Client: What surface of the target does this antibody cover?

Consultant: A patch of loops and strand edges on an Ig-like domain of rat muscle, skeletal receptor tyrosine protein kinase, where exposed hydrophobic side chains lie among charged ones. All structures and outcomes here are computed, and none has been confirmed by measurement.

Client: These are the sequences.

Target: PVITTPLETVDALVEEVATFMCAVESYPQPEISWTRNKILIKLFDTRYSIRENGQLLTILSVEDSDDGIYCCTANNGVGGAVESCGALQ

Starting Fv: VH: QVQLQQSGPRLVRPSQTLSLTCAISGDSISTRGQVWSWIRQSPSRGLEWLGRTIYFARFHNDYAVSVKSRITVNPDTSRNQFTLQLNSVTPEDTALYYCAREETEDHSRFLLYWGQGTLVTVSS VL: QSALTQPASVSGSPGQSITISCTGTSSGVRPLESVSWYQQHPDKAPKVLLYDVSERPSGVSSRFSGSKSGNTASLTISGLQAEDQADYHCSSVNSNSEWVFGGGTKLTVL

A model of the two together, with the target as the first chain:
């Protein structure tokens, strides 16, 4: 897979929305996962909205504890995984 | 204690809009972090999640990819309810429709509270 | 077709134990997670039996237990009773944060 839109640093205020975009071109279609400070962001966590086949991560209401380094990892099971990281401030 | 009461028409003609209402008692629709969903069930496709509205400072909606071009979920804080609108229905939209509220425990989600169900038939 | 595969039916006699499987059908590296199980009697809404693979909500009998190995989750019902005759659905969240459900398993108590 190939990440066509690398993550950028995002500035956000408390209680506002913050969005990271990880655009990926891949065949087969990739599985995309997200981490904050190297800890996996779980799909069941309702404060995070993950859409566009995993490519869009939205933090619905930013809290002070959301600061950190966010990374997306794309893996299609055939090639090696690719990763891109950005910060939330 | 939380109860979900559904209402809406049981027969809708093809190409029209299906509209259902879920009234909430025992909780507020604008409770932070609460997730309110619509699910339907048919013999051919089983249970299908359609969409949700989530309150964090404001309402945020997510819709299933299979229906996102036709669906709207509308929260209504003044009436403590949320509605489902599904446009341009076909007979394949015939199903038993449920509203539900998610419960969160220990970073896990599950559908704990369900409405009574509304069977909607799409037919001429 | 469903992203989660369940057997269409299972049967057992009172007092026996049965197991219903639920296998993810999507490819990829993400494991099946946050699996929940729902019991549905005729003309009733589904009722959650287990969440997060093996956790029981208050009021659910300890005869219901769950496990997961790799991409397959299992619901085990021990000490089968006539009232256990129902449909059983597994559910999880896909990579687009959508709830997905298995096709359901009809349990017949003989």
């Amino acid at each position: 897979p190939v990440i066509t839109t690398p993550l950028e640093t995002v500035d956000a205020l408390v209680e506002e929305v913050a969005t990271f975009m990880c655009a990926v071109e891949s065949y087969p279609q990739p599985e995309i996962s997200w981490t904050r400070n190297k800890i996996l962001i779980k799909l069941f966590d309702t404060r995070y909205s993950i859409r566009e086949n995993g490519q869009l991560l939205t933090i619905l209401s930013v809290e002070d504890s959301d600061d950190g380094i966010y990374c997306c990892t794309a893996n299609n099971g055939v090639g090696g995984a690719v990763e891109s990281c950005g910060a939330l401030q | 204690q939380v109860q979900l009461q559904q209402s809406g028409p049981r027969l809708v003609r093809p190409s029209q809009t299906l509209s259902l209402t879920c009234a909430i008692s025992g909780d507020s629709i604008s409770t932070r972090g609460q997730v309110w969903s619509w699910i339907r069930q048919s013999p051919s496709r089983g249970l299908e999640w359609l969409g949700r509205t989530i309150y964090f400072a404001r309402f945020h909606n997510d819709y299933a990819v299979s229906v996102k071009s036709r669906i709207t979920v509308n929260p209504d804080t003044s009436r403590n309810q949320f509605t489902l609108q599904l446009n341009s229905v076909t007979p394949e939209d015939t199903a038993l429709y449920y509203c539900a509220r998610e419960e969160t425990e220990d970073h896990s989600r599950f559908l704990l509270y369900w409405g009574q169900g509304t069977l909607v038939t799409v037919s001429s | 077709q469903s992203a989660l595969t369940q057997p269409a039916s299972v049967s057992g006699s009172p007092g026996q134990s049965i197991t219903i499987s639920c296998t993810g059908t999507s490819s990829g590296v993400r494991p099946l997670e946050s699996v929940s199980w729902y019991q549905q009697h005729p003309d009733k809404a589904p009722k959650v039996l287990l969440y997060d693979v093996s956790e029981r909500p208050s009021g659910v009998s300890s005869r219901f237990s769950g496990s997961k190995s790799g991409n397959t989750a299992s619901l085990t019902i021990s000490g089968l009773q006539a009232e256990d005759q129902a449909d059983y659905h597994c559910s999880s969240v896909n990579s687009n944060s959508e709830w997905v459900f298995g096709g359901g398993t009809k349990l017949t108590v003989l």

Consultant: I mark heavy-chain residues H: and light-chain residues L:, leaving target residues unprefixed. Numbering is sequential along each chain.

Client: H:Phe56, in CDR-H2, rests against Thr46, Arg47, Leu60 and Ser61. Is the binder improved by H:Phe56→Arg?

Consultant: It appears not; predicted binding hardly changes, so the start remains the running best. Arginine hydrogen-bonds to Thr46 and pairs with Glu63, perhaps only offsetting the lost aromatic packing.

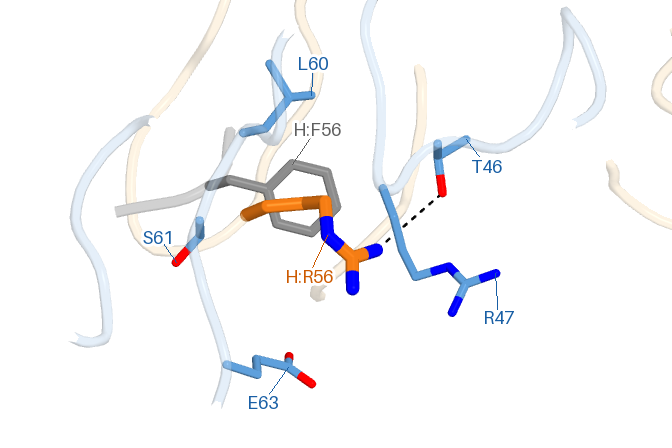
H:Phe56→Arg beside Thr46, Arg47, Leu60 and Glu63, with the old side chain gray, the new one orange and target residues blue. Dashes in these pictures mark polar contacts in a single prediction; some don't hold up in repeat predictions, and the text doesn't count them.

Client: Is binding impaired by H:Phe56→Leu, on that same patch?

Consultant: No, it's predicted to be preserved, and the start stays. Leucine keeps only the Leu60 contact, suggesting that the ring is dispensable.

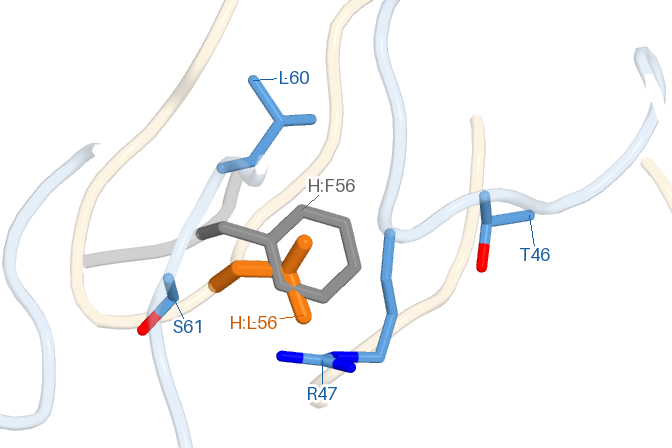
H:Phe56→Leu with Thr46, Arg47, Leu60 and Ser61.

Client: L:Val93, in CDR-L3, touches Leu43. Is binding better after L:Val93→Leu, or not?

Consultant: Better, yes, by prediction, and this becomes the running best. Leucine also meets Leu43; its longer side chain probably fits that hydrophobic spot more snugly.

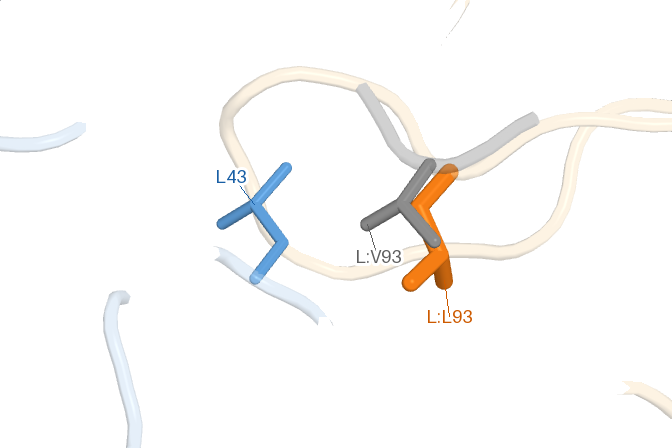
L:Val93→Leu beside Leu43.

Client: On that background, how would H:Phe56→Arg, replacing the ring against Thr46, Arg47, Leu60 and Ser61, change engagement?

Consultant: It strengthens predicted engagement and is carried forward. Arginine lies along Thr46, Arg47 and Leu60, hydrogen-bonding to both the side chain and backbone of Thr46. Nearby, H:Arg58 bonds to the backbones of Glu15 and Leu60. Since this mutation is neutral in the starting design, its benefit seems to depend on context.

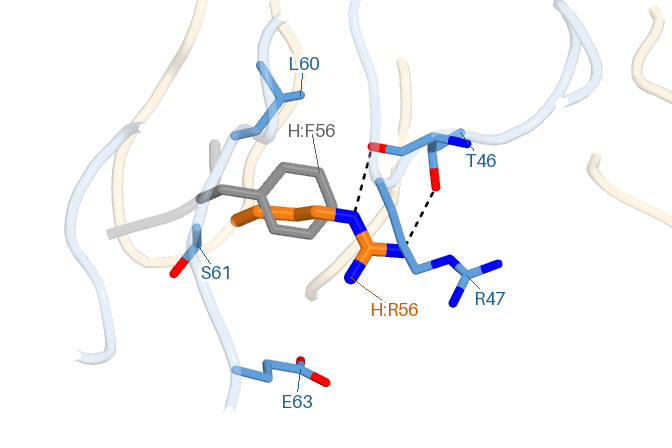
H:Phe56→Arg among Thr46, Arg47, Leu60, Ser61 and Glu63.

Client: H:Arg58 holds those backbones, H:Asp106 has no steady contact, and L:Asn94 grazes Leu43. Is it true that H:Arg58→Lys/H:Asp106→Glu/L:Asn94→Leu would leave binding unaffected?

Consultant: No, predicted binding drops sharply, and the set is discarded. Lysine trades the backbone bonds for a salt bridge to Glu16, while the other two gain nothing. Arginine's branched hydrogen-bonding tip may be missed, but this step cannot separate the three mutations.

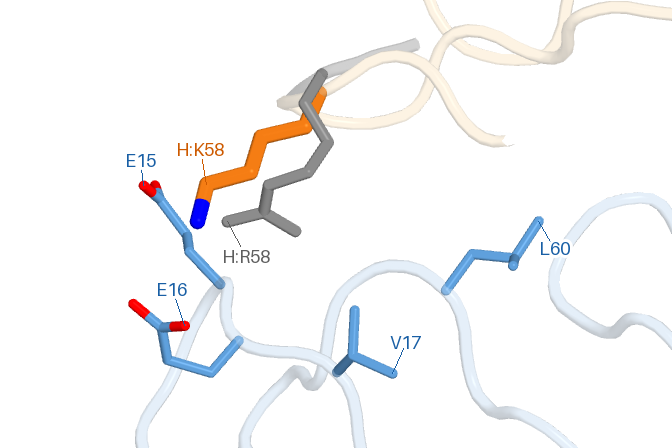
H:Arg58→Lys with Glu15, Glu16, Val17 and Leu60.

Client: L:Ser95, in CDR-L3, shares a backbone hydrogen bond with Gly54. Suppose L:Ser95→Lys were present. Would this be a poorer binder?

Consultant: No, it's predicted to be about as good, and the running best stands. Lysine leans on Asn53 while the Gly54 bond disappears, possibly an even trade.

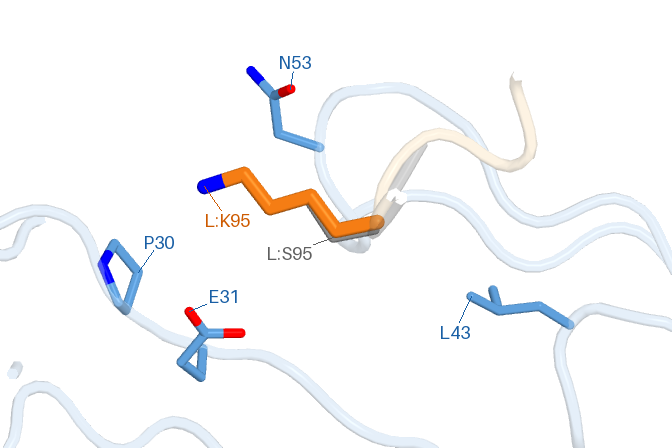
L:Ser95→Lys with Pro30, Glu31, Leu43 and Asn53.

Client: H:Arg32, in CDR-H1, pairs with Glu63. In CDR-H3, H:His107 brushes Phe44, while H:Arg109 lies against Phe44 and Thr46 and bonds to Phe44's backbone. Is the binder improved by H:Arg32→Tyr/H:His107→Ile/H:Arg109→Leu?

Consultant: It appears not; predicted binding worsens greatly, and none is kept. The variant cannot be placed reliably on the target, so its contacts are unknown. Leucine's side chain cannot hydrogen-bond as H:Arg109 does, which might contribute.

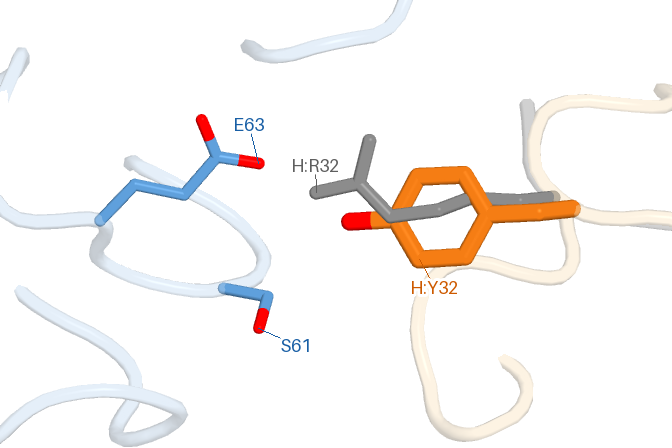
H:Arg32→Tyr near Ser61 and Glu63, with the variant laid onto the earlier design's pose.

Client: H:Arg52 sits near the like-charged Arg51, and H:Asp106 has no steady partner. L:Arg30 here pairs with Glu31, touches Leu43 and bonds to Ile32's backbone. Is binding impaired by H:Arg52→Lys/H:Asp106→Ser/L:Arg30→Gly?

Consultant: No, it's preserved in the prediction, leaving the running best in place. None of the new residues makes a lasting contact. Relief of charge repulsion may balance the loss of L:Arg30, or neither may matter much.

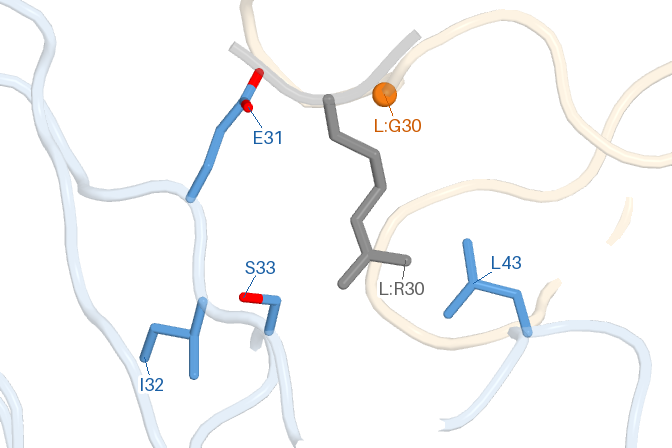
L:Arg30→Gly with Glu31, Ile32, Ser33 and Leu43.

Client: H:His60 rests on Leu60, H:His107 skims Phe44, and L:Glu33 touches Leu43 and bonds to its backbone. Is binding better after H:His60→Val/H:His107→Phe/L:Glu33→Tyr, or not?

Consultant: It's predicted to be far worse, and the set is dropped. No trustworthy arrangement of the complex emerges, so contacts cannot explain it. A bulky tyrosine may fit poorly where L:Glu33 meets the backbone, but that is conjecture.

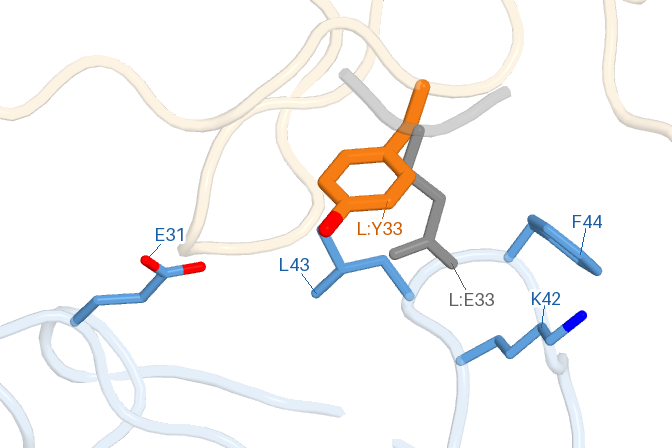
L:Glu33→Tyr with Glu31, Lys42, Leu43 and Phe44.

Client: H:Gln34 and L:Ser26 have no stable contacts, and L:Gly28, in CDR-L1, just reaches Glu31. How would H:Gln34→Val/L:Ser26→Tyr/L:Gly28→Tyr change engagement?

Consultant: It strengthens modelled engagement, and all three join the running best. L:Tyr28 spreads over Glu31, Asn75, Asn76 and Gly77. Its backbone hydrogen-bonds to Glu31, as do L:Ser27 and the backbone of L:Val29. L:Tyr26 only grazes Glu31, and H:Val34 has no steady partner. A ring covering surface that glycine leaves bare is a plausible reason, though no variant isolates it.

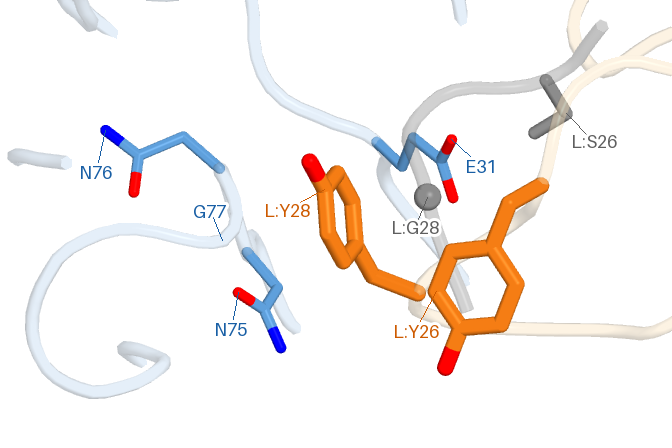
L:Gly28→Tyr/L:Ser26→Tyr near Glu31, Asn75, Asn76 and Gly77, with the old binder laid onto the new pose.

Client: Is it true that H:Arg32→Tyr alone, replacing Glu63's salt-bridge partner, would leave binding unaffected?

Consultant: Yes, essentially unaffected in the prediction, so arginine stays. Tyrosine makes only glancing contact with Ser61. The bridge looks dispensable, which points toward the CDR-H3 mutations, or the combination, in the earlier triple, although the background differs.

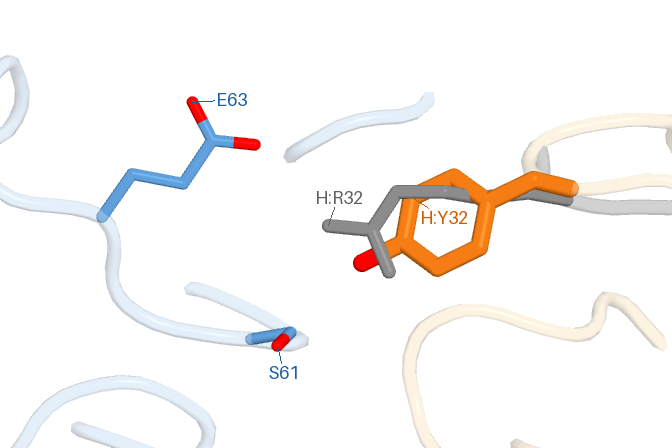
H:Arg32→Tyr beside Ser61 and Glu63.

Client: H:Arg56 bonds to Thr46, and L:Tyr28 covers Glu31 and Asn75 through Gly77. L:Glu33 now touches Lys42 and bonds to the backbones of Leu43 and Phe44. Suppose H:Arg56→Tyr/L:Tyr28→Asp/L:Glu33→Ala were present. Would this be a poorer binder?

Consultant: Yes, a poorer one as computed, and it is set aside. H:Tyr56 keeps similar packing and still bonds to Thr46, but both light-chain positions lose their hold. Those losses are the likelier cause, and aspartate may also be unwelcome near Glu31.

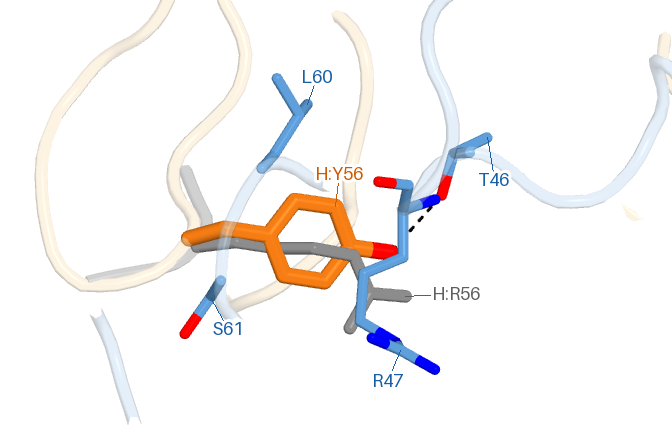
H:Arg56→Tyr with Thr46, Arg47, Leu60 and Ser61.

Client: In the running best, L:Arg30 lies against Leu43. Is the binder improved by L:Arg30→His?

Consultant: It appears not; predicted binding is about the same, and arginine remains. Histidine touches Leu40 as well as Leu43, so a full positive charge seems unnecessary here.

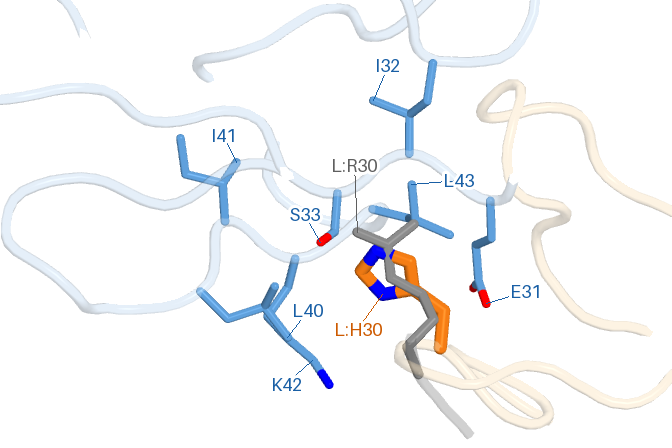
L:Arg30→His with Glu31, Ser33, Leu40 and Leu43.

Client: L:Ser97, in CDR-L3, hydrogen-bonds to Ile50's backbone. Is binding impaired by L:Ser97→Arg?

Consultant: Yes, it's predicted to be impaired, so serine stays. Arginine gives up Ile50 to touch Leu43 and bond to its backbone, while H:Arg56 and H:Arg58 lose some contacts. A small hydroxyl probably suits this close approach to the strand, whereas a long side chain may shift the binder.

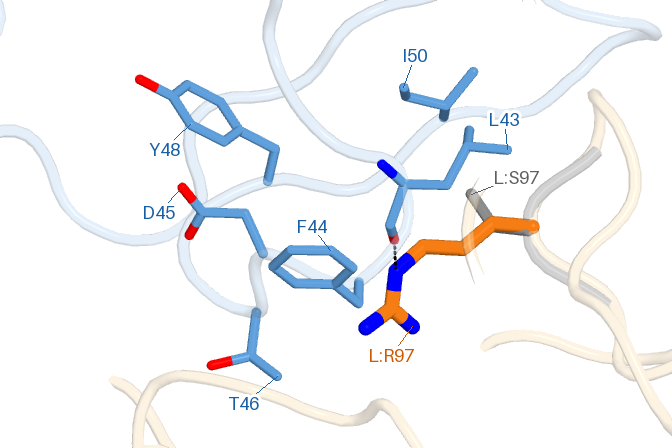
L:Ser97→Arg with Leu43, Phe44, Thr46 and Ile50.

Client: H:His60 touches Leu60, H:Ser108 grazes Phe44, and L:Glu98 forms a salt bridge with Arg51. Is binding better after H:His60→Met/H:Ser108→Trp/L:Glu98→Trp, or not?

Consultant: It's worse, by prediction, and isn't carried forward. Methionine keeps the Leu60 contact and H:Trp108 settles against Phe44, but L:Trp98 finds no steady partner. The lost charge pair may outweigh the added packing, though the mutations come only as a group.

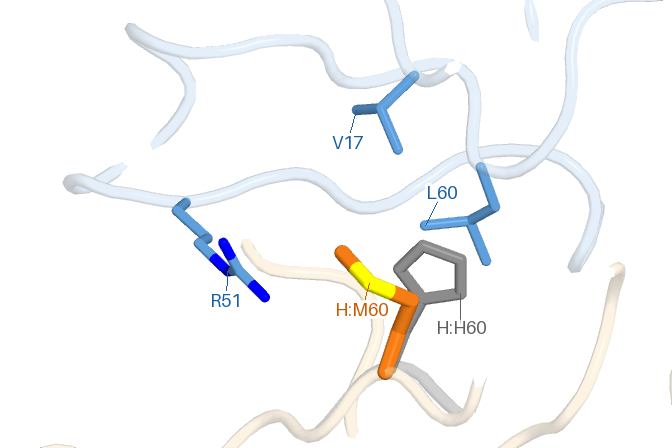
H:His60→Met with Val17, Arg51 and Leu60.

Client: H:Ile54 rests on Thr46 and Leu60, H:Arg56 bonds to Thr46, and L:Asn94 brushes Leu43. How would H:Ile54→Thr/H:Arg56→His/L:Asn94→Lys change engagement?

Consultant: It weakens predicted engagement, so the running best holds. Histidine reproduces arginine's contacts and lysine still only brushes Leu43, but threonine leaves Leu60 and scarcely reaches Thr46. Lost hydrophobic packing is a reasonable suspect, without proof.

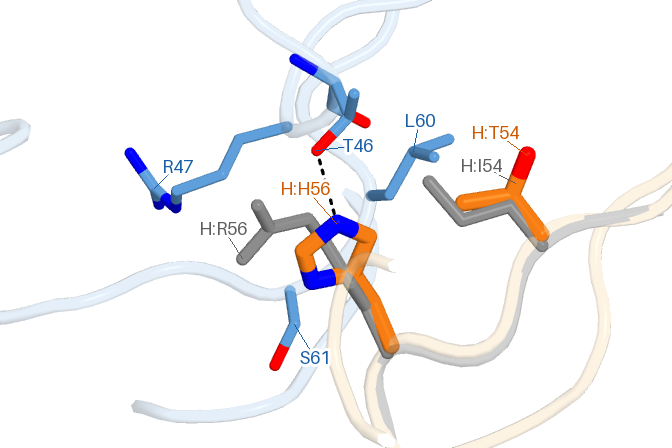
H:Arg56→His/H:Ile54→Thr with Thr46, Arg47, Leu60 and Ser61.

Client: Is it true that L:Arg30→Lys, replacing the arginine against Leu43, would leave binding unaffected?

Consultant: Yes, predicted binding is essentially unaffected, and the mutation isn't kept. Lysine rests on Ser33 instead. Together with the histidine and glycine variants, this suggests a tolerant position.

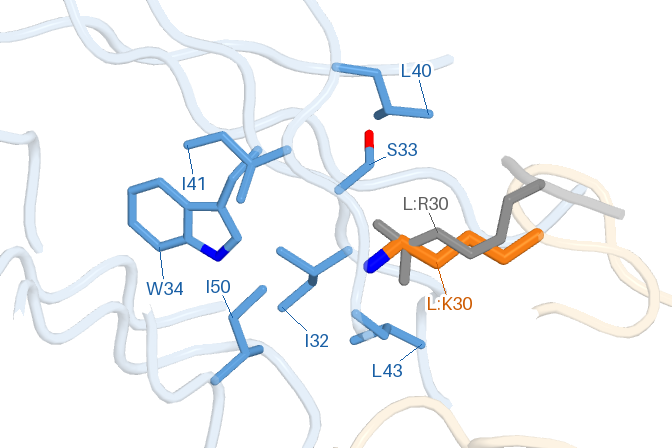
L:Arg30→Lys with Ile32, Ser33, Leu40 and Leu43.

Client: Which design ranks best overall?

Consultant: The one carrying H:Gln34→Val/H:Phe56→Arg/L:Ser26→Tyr/L:Gly28→Tyr/L:Val93→Leu. It is predicted to bind far better than the start, with a confidently modelled interface.

Its sequence: VH: QVQLQQSGPRLVRPSQTLSLTCAISGDSISTRGVVWSWIRQSPSRGLEWLGRTIYRARFHNDYAVSVKSRITVNPDTSRNQFTLQLNSVTPEDTALYYCAREETEDHSRFLLYWGQGTLVTVSS VL: QSALTQPASVSGSPGQSITISCTGTYSYVRPLESVSWYQQHPDKAPKVLLYDVSERPSGVSSRFSGSKSGNTASLTISGLQAEDQADYHCSSLNSNSEWVFGGGTKLTVL

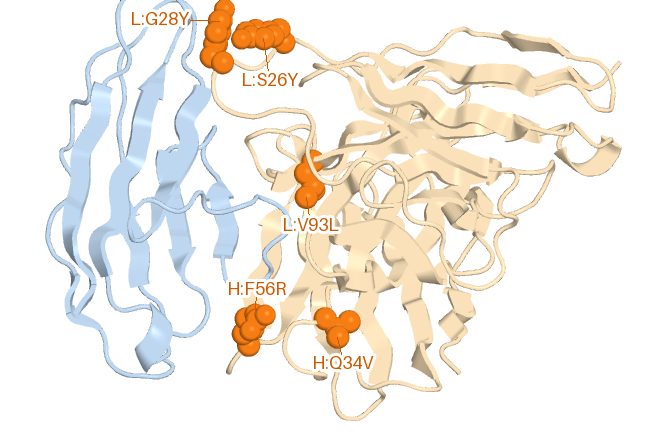
The whole final complex, with the target pale blue, the binder pale orange and side chains that differ from the start as orange spheres.

Client: What does this target want from a binder?

Consultant: The predictions favor hydrophobic cover for Leu43, Phe44 and Leu60, surrounded by hydrogen bonds to exposed backbone. Single mutations give the clearest evidence: L:Leu93 against Leu43 and Phe44, small polar L:Ser97 at Ile50 and, with L:Leu93 present, H:Arg56 bonding to Thr46.

Grouped mutations suggest the rest less firmly. They favor an aromatic L:Tyr28 over Glu31 and Asn75 through Gly77, hydrophobic H:Ile54 on Leu60, and acidic L:Glu98 opposite Arg51. They also favor keeping H:Arg58, H:Arg109 and L:Glu33 as partners for the target's backbone.

H:Arg32 and L:Arg30 appear to tolerate change. The predictions argue against a long side chain in place of L:Ser97, and against exchanging several polar interface residues for hydrophobic ones at once.